Reading a minibinder interface, mutation by mutation

The target, an EVE domain-containing protein from Thermotogae: MRIAKSRSWEAFRTGREHGVWGCNRKRYGNWKPGERLVFFIENNGVAICEITGEQFESDEIIWEDNLFPNRIKFSCSNVLEGKSGAELQASIKKILREGYGPTYGTLILFGTEIPEELEKKIEELI

The starting minibinder, 90 residues long: GENPLAFEPRIVIVDGRVRVLLIPKDGKGPPLLFDRYDIEQMLKILREAQEALRAGLVTLDSPAARRSTLASIARMMAVFREALEADDRQ

The site combines a helical stretch of the target, including Thr106, Leu109 and Phe110, with nearby basic residues such as Arg7 and Arg25. The binder meets it mainly with its N-terminal loop, third strand and first helix. All structures and binding effects described here are computed rather than measured. Each round is compared with the working design, the best variant so far, and its mutations are kept only if they improve the prediction.

Round 1. What happens with glutamine in place of Glu2, in the binder's N-terminal loop? Prediction: computed binding is about unchanged. The backbone hydrogen bond to target Thr106 survives, the one to Tyr100 goes, and packing moves from Tyr100, Leu107 and Thr112 to Phe110. The negative charge appears dispensable.

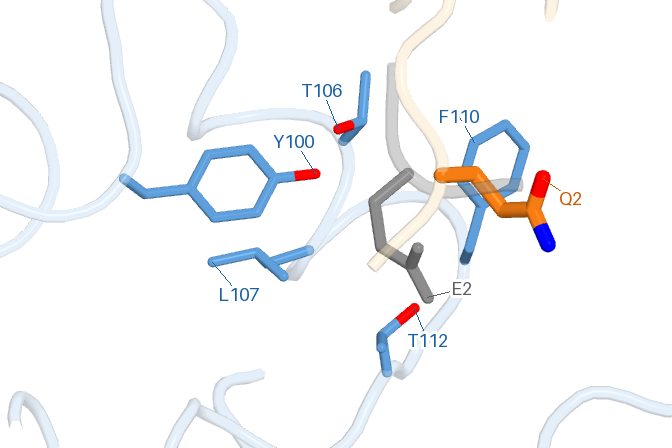
Glutamine (orange) in place of Glu2 (gray), with target residues including Tyr100, Thr106 and Phe110 in blue. These views use one predicted model apiece and draw its polar contacts as dashes; a bond that most other predictions lack is treated as absent in the text.

Round 2. And if the charge is reversed, with arginine in place of Glu2? Prediction: neutral in silico. Arginine retains both backbone hydrogen bonds and rests against target Phe110. This suggests that a long polar side chain of either charge will do.

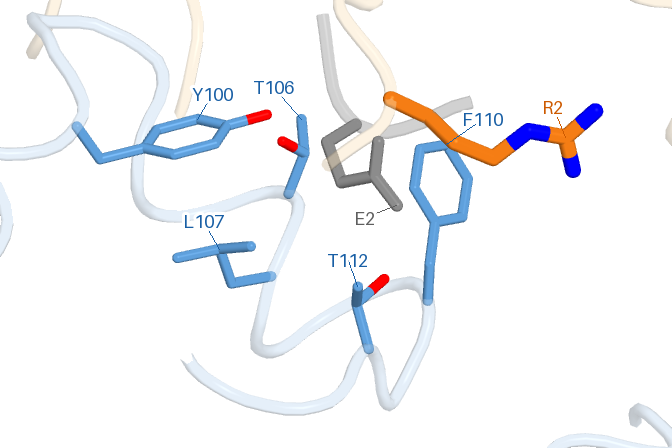
Arginine in place of Glu2, with target Tyr100, Thr106 and Phe110.

Round 3. What about tyrosine in place of Gln41, in the first helix, together with isoleucine in place of Val58, in a loop? Prediction: the pair comes out level with the working design. Tyrosine keeps contact with target Leu109 and adds Lys5 and Ile108, while isoleucine meets Arg97 and Pro102 as valine does. Binder Lys44 now lies near target Lys5, and repulsion may offset the extra packing.

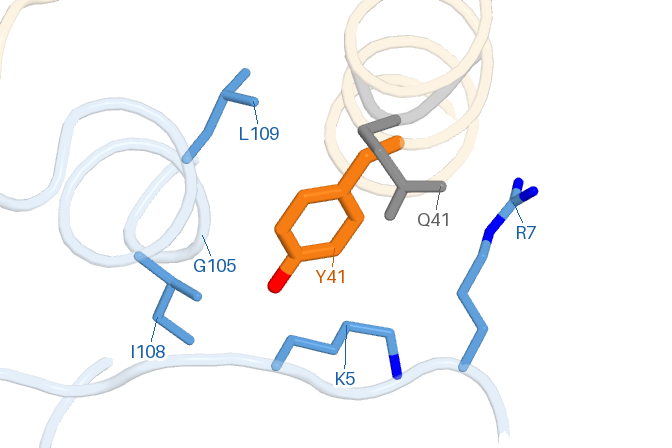
Tyrosine in place of Gln41, with target Lys5, Ile108 and Leu109.

Round 4. What does valine in place of Ile45 do, one turn along the helix? Prediction: computed affinity holds steady. The shorter side chain lets go of target Thr103, Thr106 and Leu109, keeping only Gly105, while binder Phe34 picks up target Arg25. Isoleucine's broader contact seems to contribute little overall.

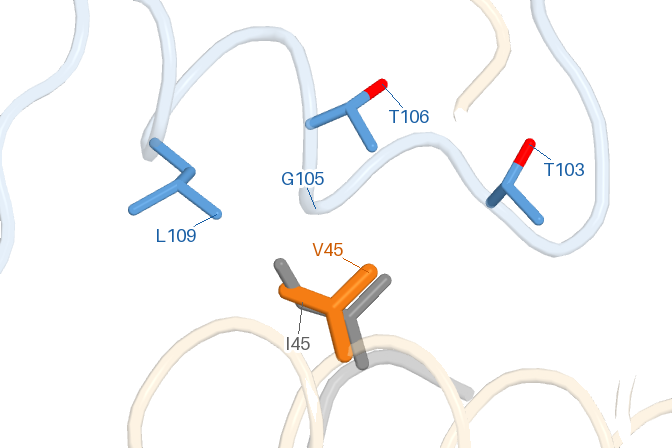
Valine in place of Ile45, with target Thr103, Gly105, Thr106 and Leu109.

Round 5. How does arginine in place of Phe34, on the third strand, fare? Prediction: it underperforms severely in silico. Phenylalanine lies against target Leu109 and Phe110, whereas the variant cannot be placed reliably on the target. A charged group probably suits this hydrophobic patch poorly.

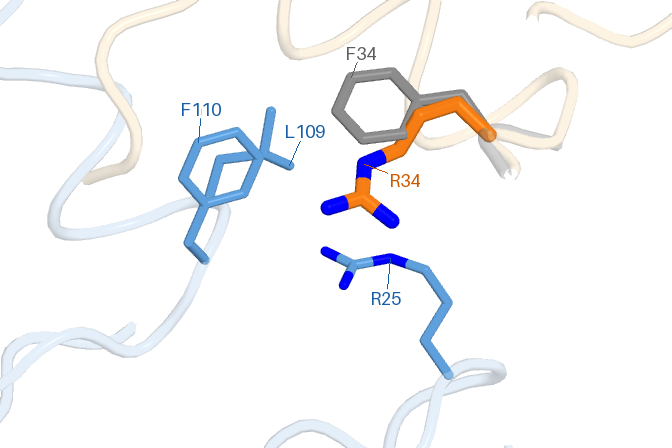
Arginine in place of Phe34, overlaid on the earlier pose with target Arg25, Leu109 and Phe110.

Round 6. Back in the N-terminal loop, what follows from glutamine in place of Asn3? Prediction: the mutation is expected to be neutral. Asparagine only grazes target Tyr100, Thr103 and Thr106, and glutamine finds no lasting partner. The binder shifts, losing the backbone hydrogen bonds of Glu2 while bringing its Phe7 and Leu32 against target Thr106, perhaps an even trade.

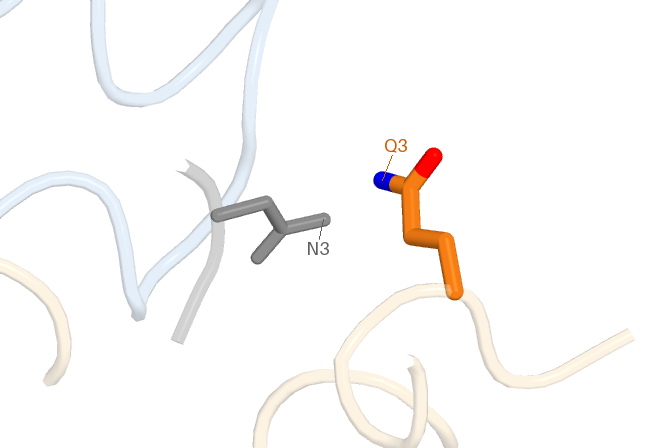
Glutamine in place of Asn3, with the old binder overlaid on the new pose.

Round 7. What of methionine in place of Gly1, at the tip of the chain? Prediction: neither ahead nor behind. Methionine turns a glancing contact with target Phe110 into packing, but binder Glu2 loses touch with target Thr112. A chain end may be too mobile to profit from the added contact.

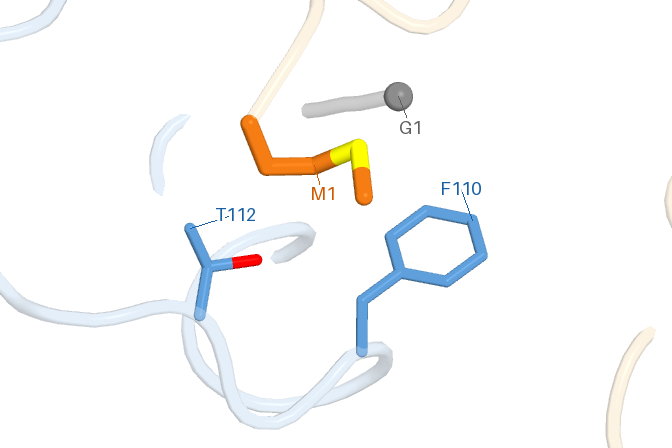
Methionine in place of Gly1, with target Phe110 and Thr112 and the old binder overlaid on the new pose.

Round 8. What happens with valine in place of Leu32, on the third strand? Prediction: computed binding goes up, and Val32 enters the working design. Both residues touch target Phe110, so the contacts do not explain the gain. Valine's general preference for strands is one possible reason.

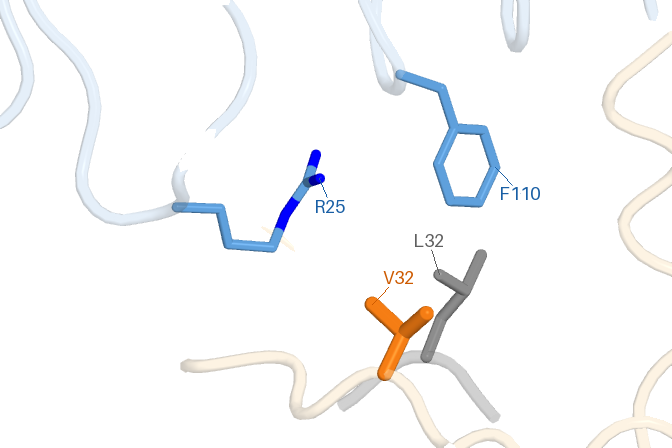
Valine in place of Leu32, with target Arg25 and Phe110.

Round 9. On the same strand, how does isoleucine in place of Phe34 compare? Prediction: modelled affinity is lower. The ring reaches target Arg25, Leu109 and Phe110, but isoleucine holds on to none of them. Taken with the arginine result, this suggests that the position needs aromatic reach as well as hydrophobicity.

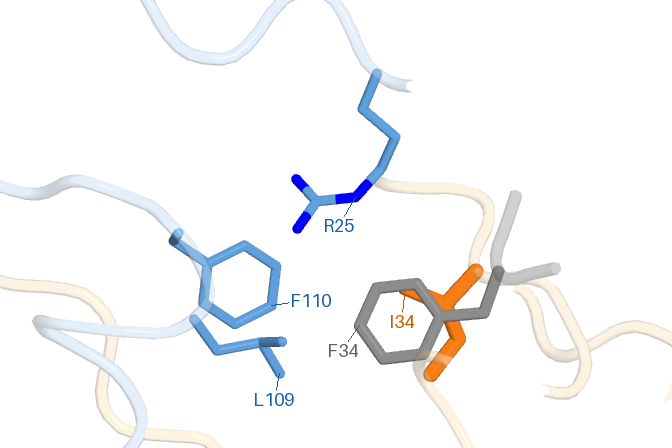
Isoleucine in place of Phe34, with target Arg25, Leu109 and Phe110.

Round 10. What does phenylalanine in place of Pro4 do in the N-terminal loop? Prediction: it ties with the working design in silico. The ring stays against target Thr106 and exchanges Thr103 for Phe110, while binder Glu2 loses its backbone hydrogen bond to Thr106. Gains and losses plausibly cancel.

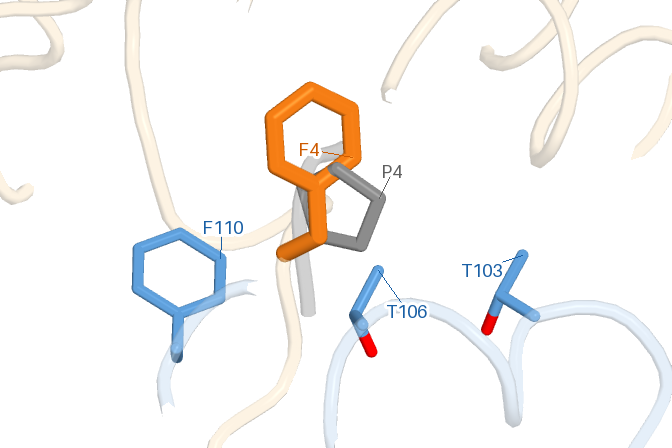
Phenylalanine in place of Pro4, with target Thr103, Thr106 and Phe110.

Round 11. What about isoleucine in place of Glu2? Prediction: computed binding goes down sharply. Glutamate makes backbone hydrogen bonds to target Tyr100 and Thr106 and touches Phe110 and Thr112; with isoleucine, no dependable binding arrangement emerges. Since glutamine and arginine are tolerated in earlier rounds, the likely trouble is a branched, nonpolar side chain where a flexible polar one fits.

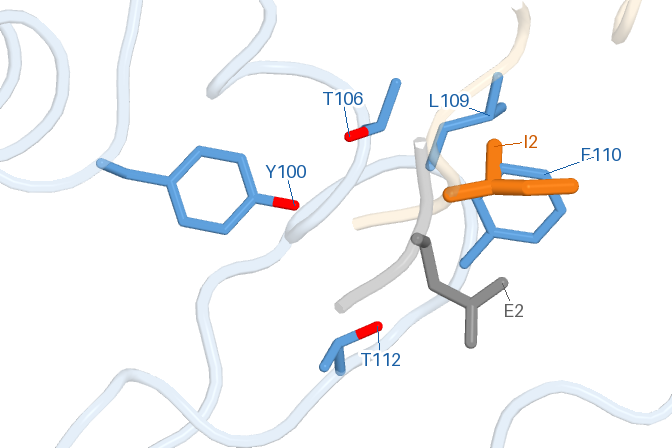
Isoleucine in place of Glu2, overlaid on the earlier pose with target Tyr100, Thr106 and Phe110.

Round 12. How does tryptophan in place of Asp35, just after the third strand, fare? Prediction: the mutation is expected to be deleterious. A hydrogen bond to target Asn24 gives way to packing against Arg25. The bulky ring apparently cannot make up for that small polar contact.

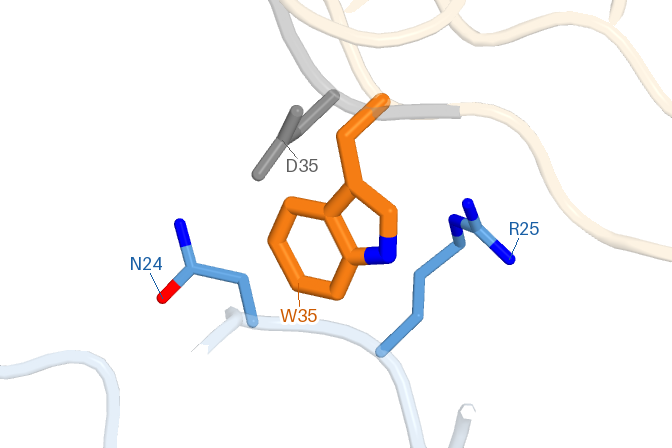
Tryptophan in place of Asp35, with target Asn24 and Arg25.

Round 13. What follows from histidine in place of Tyr37, early in the first helix? Prediction: the variant comes out far behind. Tyrosine leans on target Arg7, while the histidine variant's position on the target is uncertain. The smaller ring may cover this surface less well, though that contact alone hardly explains so large a drop.

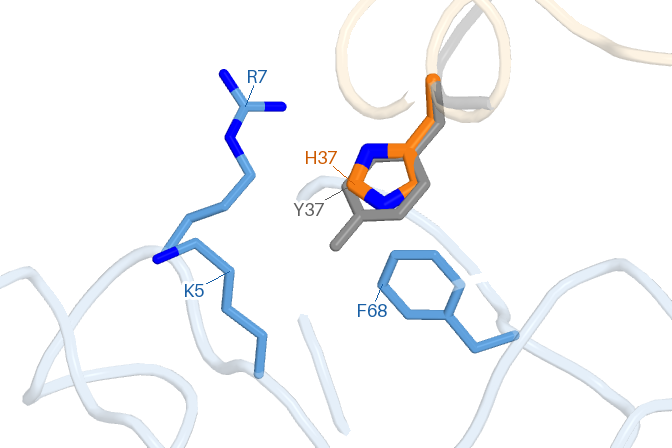
Histidine in place of Tyr37, overlaid on the earlier pose with target Lys5, Arg7 and Phe68.

Round 14. What happens with aspartate in place of both Lys44 and Ile45, in the same helix? Prediction: the pair outperforms the working design in silico, and both are kept. Asp44 scarcely reaches target Lys5 but removes a like charge beside it, and Asp45 trades most of isoleucine's packing for a salt bridge to that lysine. Binder Tyr37 also moves from target Arg7 to Asp65, Asn66 and Phe68. Better charge matching is a reasonable inference, but neither mutation can be credited alone.

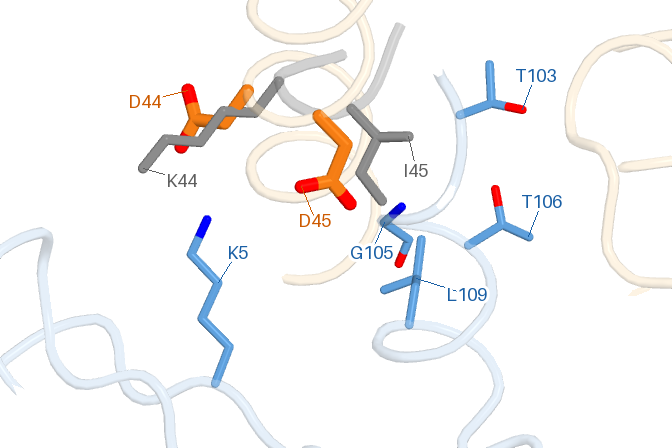
Aspartates in place of Lys44 and Ile45, with target Lys5, Gly105 and Leu109.

Round 15. And serine in place of Asp38, with asparagine in place of Gln41, along that helix? Prediction: modelled affinity is much lower. Serine gives up salt bridges to target Arg25 and Arg27, and asparagine leaves Lys5 and Leu109 to hydrogen-bond with Arg7. Binder Tyr37 also loses target Asp65 and Asn66. The missing salt bridges are a plausible cause, although the two mutations are not tested separately.

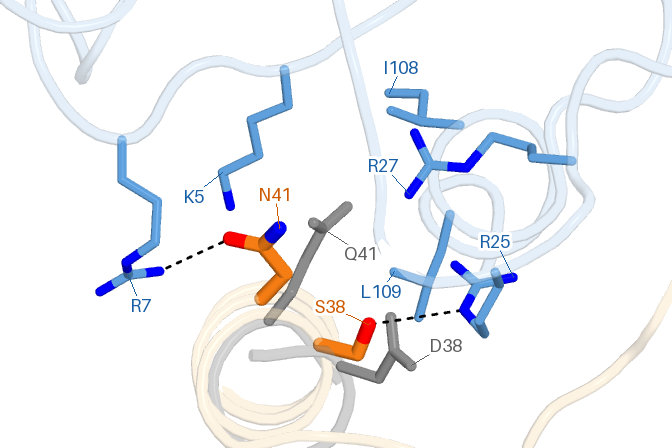
Serine in place of Asp38 and asparagine in place of Gln41, with target Arg7, Arg25, Arg27 and Leu109.

Round 16. What does isoleucine in place of Pro4 do? Prediction: it comes out ahead, and Ile4 joins the working design. It still touches target Thr103 and now forms a backbone hydrogen bond to Thr106, while binder Asn3 and Leu5 both engage Thr103. Replacing proline frees a backbone amide, but phenylalanine does that too without a gain, so side-chain shape or the intervening mutations probably matter.

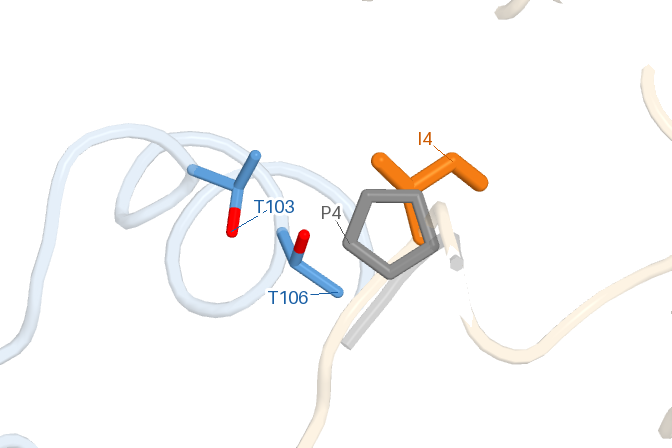
Isoleucine in place of Pro4, with target Thr103 and Thr106.

Round 17. What of phenylalanine in place of Leu33, on the third strand, with isoleucine in place of Leu60, in a loop? Prediction: computed binding stays about the same. Either residue at 33 only brushes target Arg25. Position 60 loses target Pro102, and binder Val32 loses target Phe110, suggesting that these contacts are not essential.

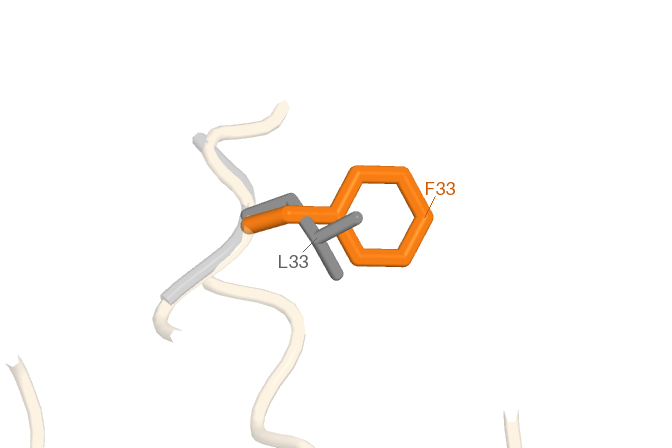
Phenylalanine in place of binder Leu33.

Round 18. How does phenylalanine in place of Asp45 compare? Prediction: neutral in silico, so aspartate stays. The salt bridge to target Lys5 is replaced by packing against Lys5, Tyr104, Gly105, Ile108 and Leu109, and binder Gln41 gains a hydrogen bond to the Lys5 backbone. Broad packing seems able to stand in for charge pairing here.

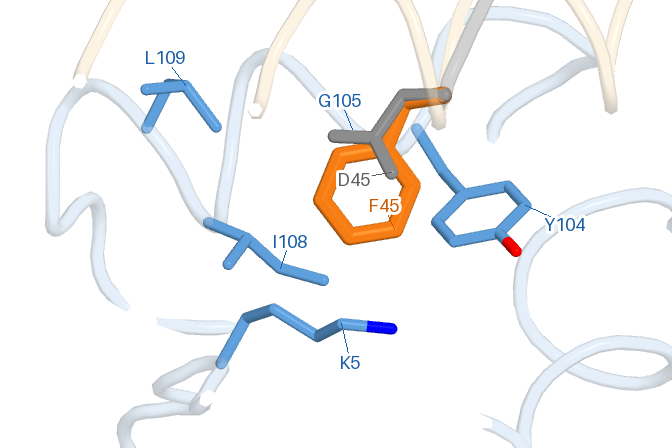
Phenylalanine in place of Asp45, with target Lys5, Tyr104, Gly105, Ile108 and Leu109.

The best design overall carries Ile4, Val32, Asp44 and Asp45. Its predicted affinity is far higher than that of the start, and its interface is modelled with confidence.

Its sequence: GENILAFEPRIVIVDGRVRVLLIPKDGKGPPVLFDRYDIEQMLDDLREAQEALRAGLVTLDSPAARRSTLASIARMMAVFREALEADDRQ

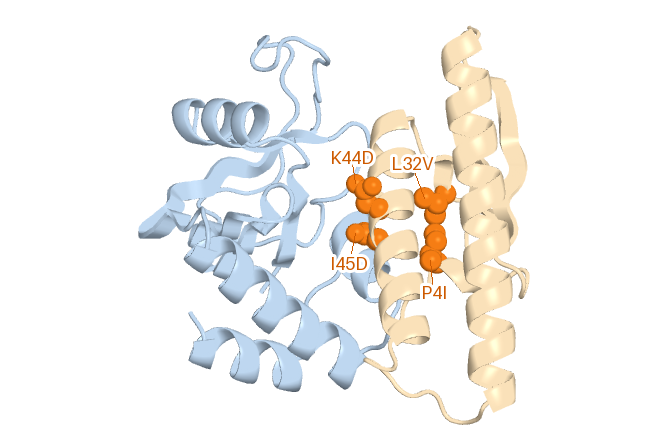
The final complex, with the target pale blue, the binder pale orange and side chains that differ from the start as orange spheres.

So what does this target want from a binder? At target Leu109 and Phe110, the predictions favor phenylalanine at binder position 34, with valine nearby at 32. Facing the basic residues they favor an acidic helix: binder Asp38 pairs with target Arg25 and Arg27, binder Glu40 and Asp44 with Arg7, and binder Asp45 with Lys5, although phenylalanine serves about equally at 45. They also favor tyrosine at 37, against target Asn66 and Phe68, and aspartate at 35, hydrogen-bonded to target Asn24. In the N-terminal loop, the preference is for a long polar residue at 2 and isoleucine at 4, with backbone hydrogen bonds to target Tyr100 and Thr106.

The predictions argue against arginine or isoleucine at binder position 34, isoleucine at 2, tryptophan at 35, histidine at 37, and shortening Asp38 and Gln41 together to serine and asparagine.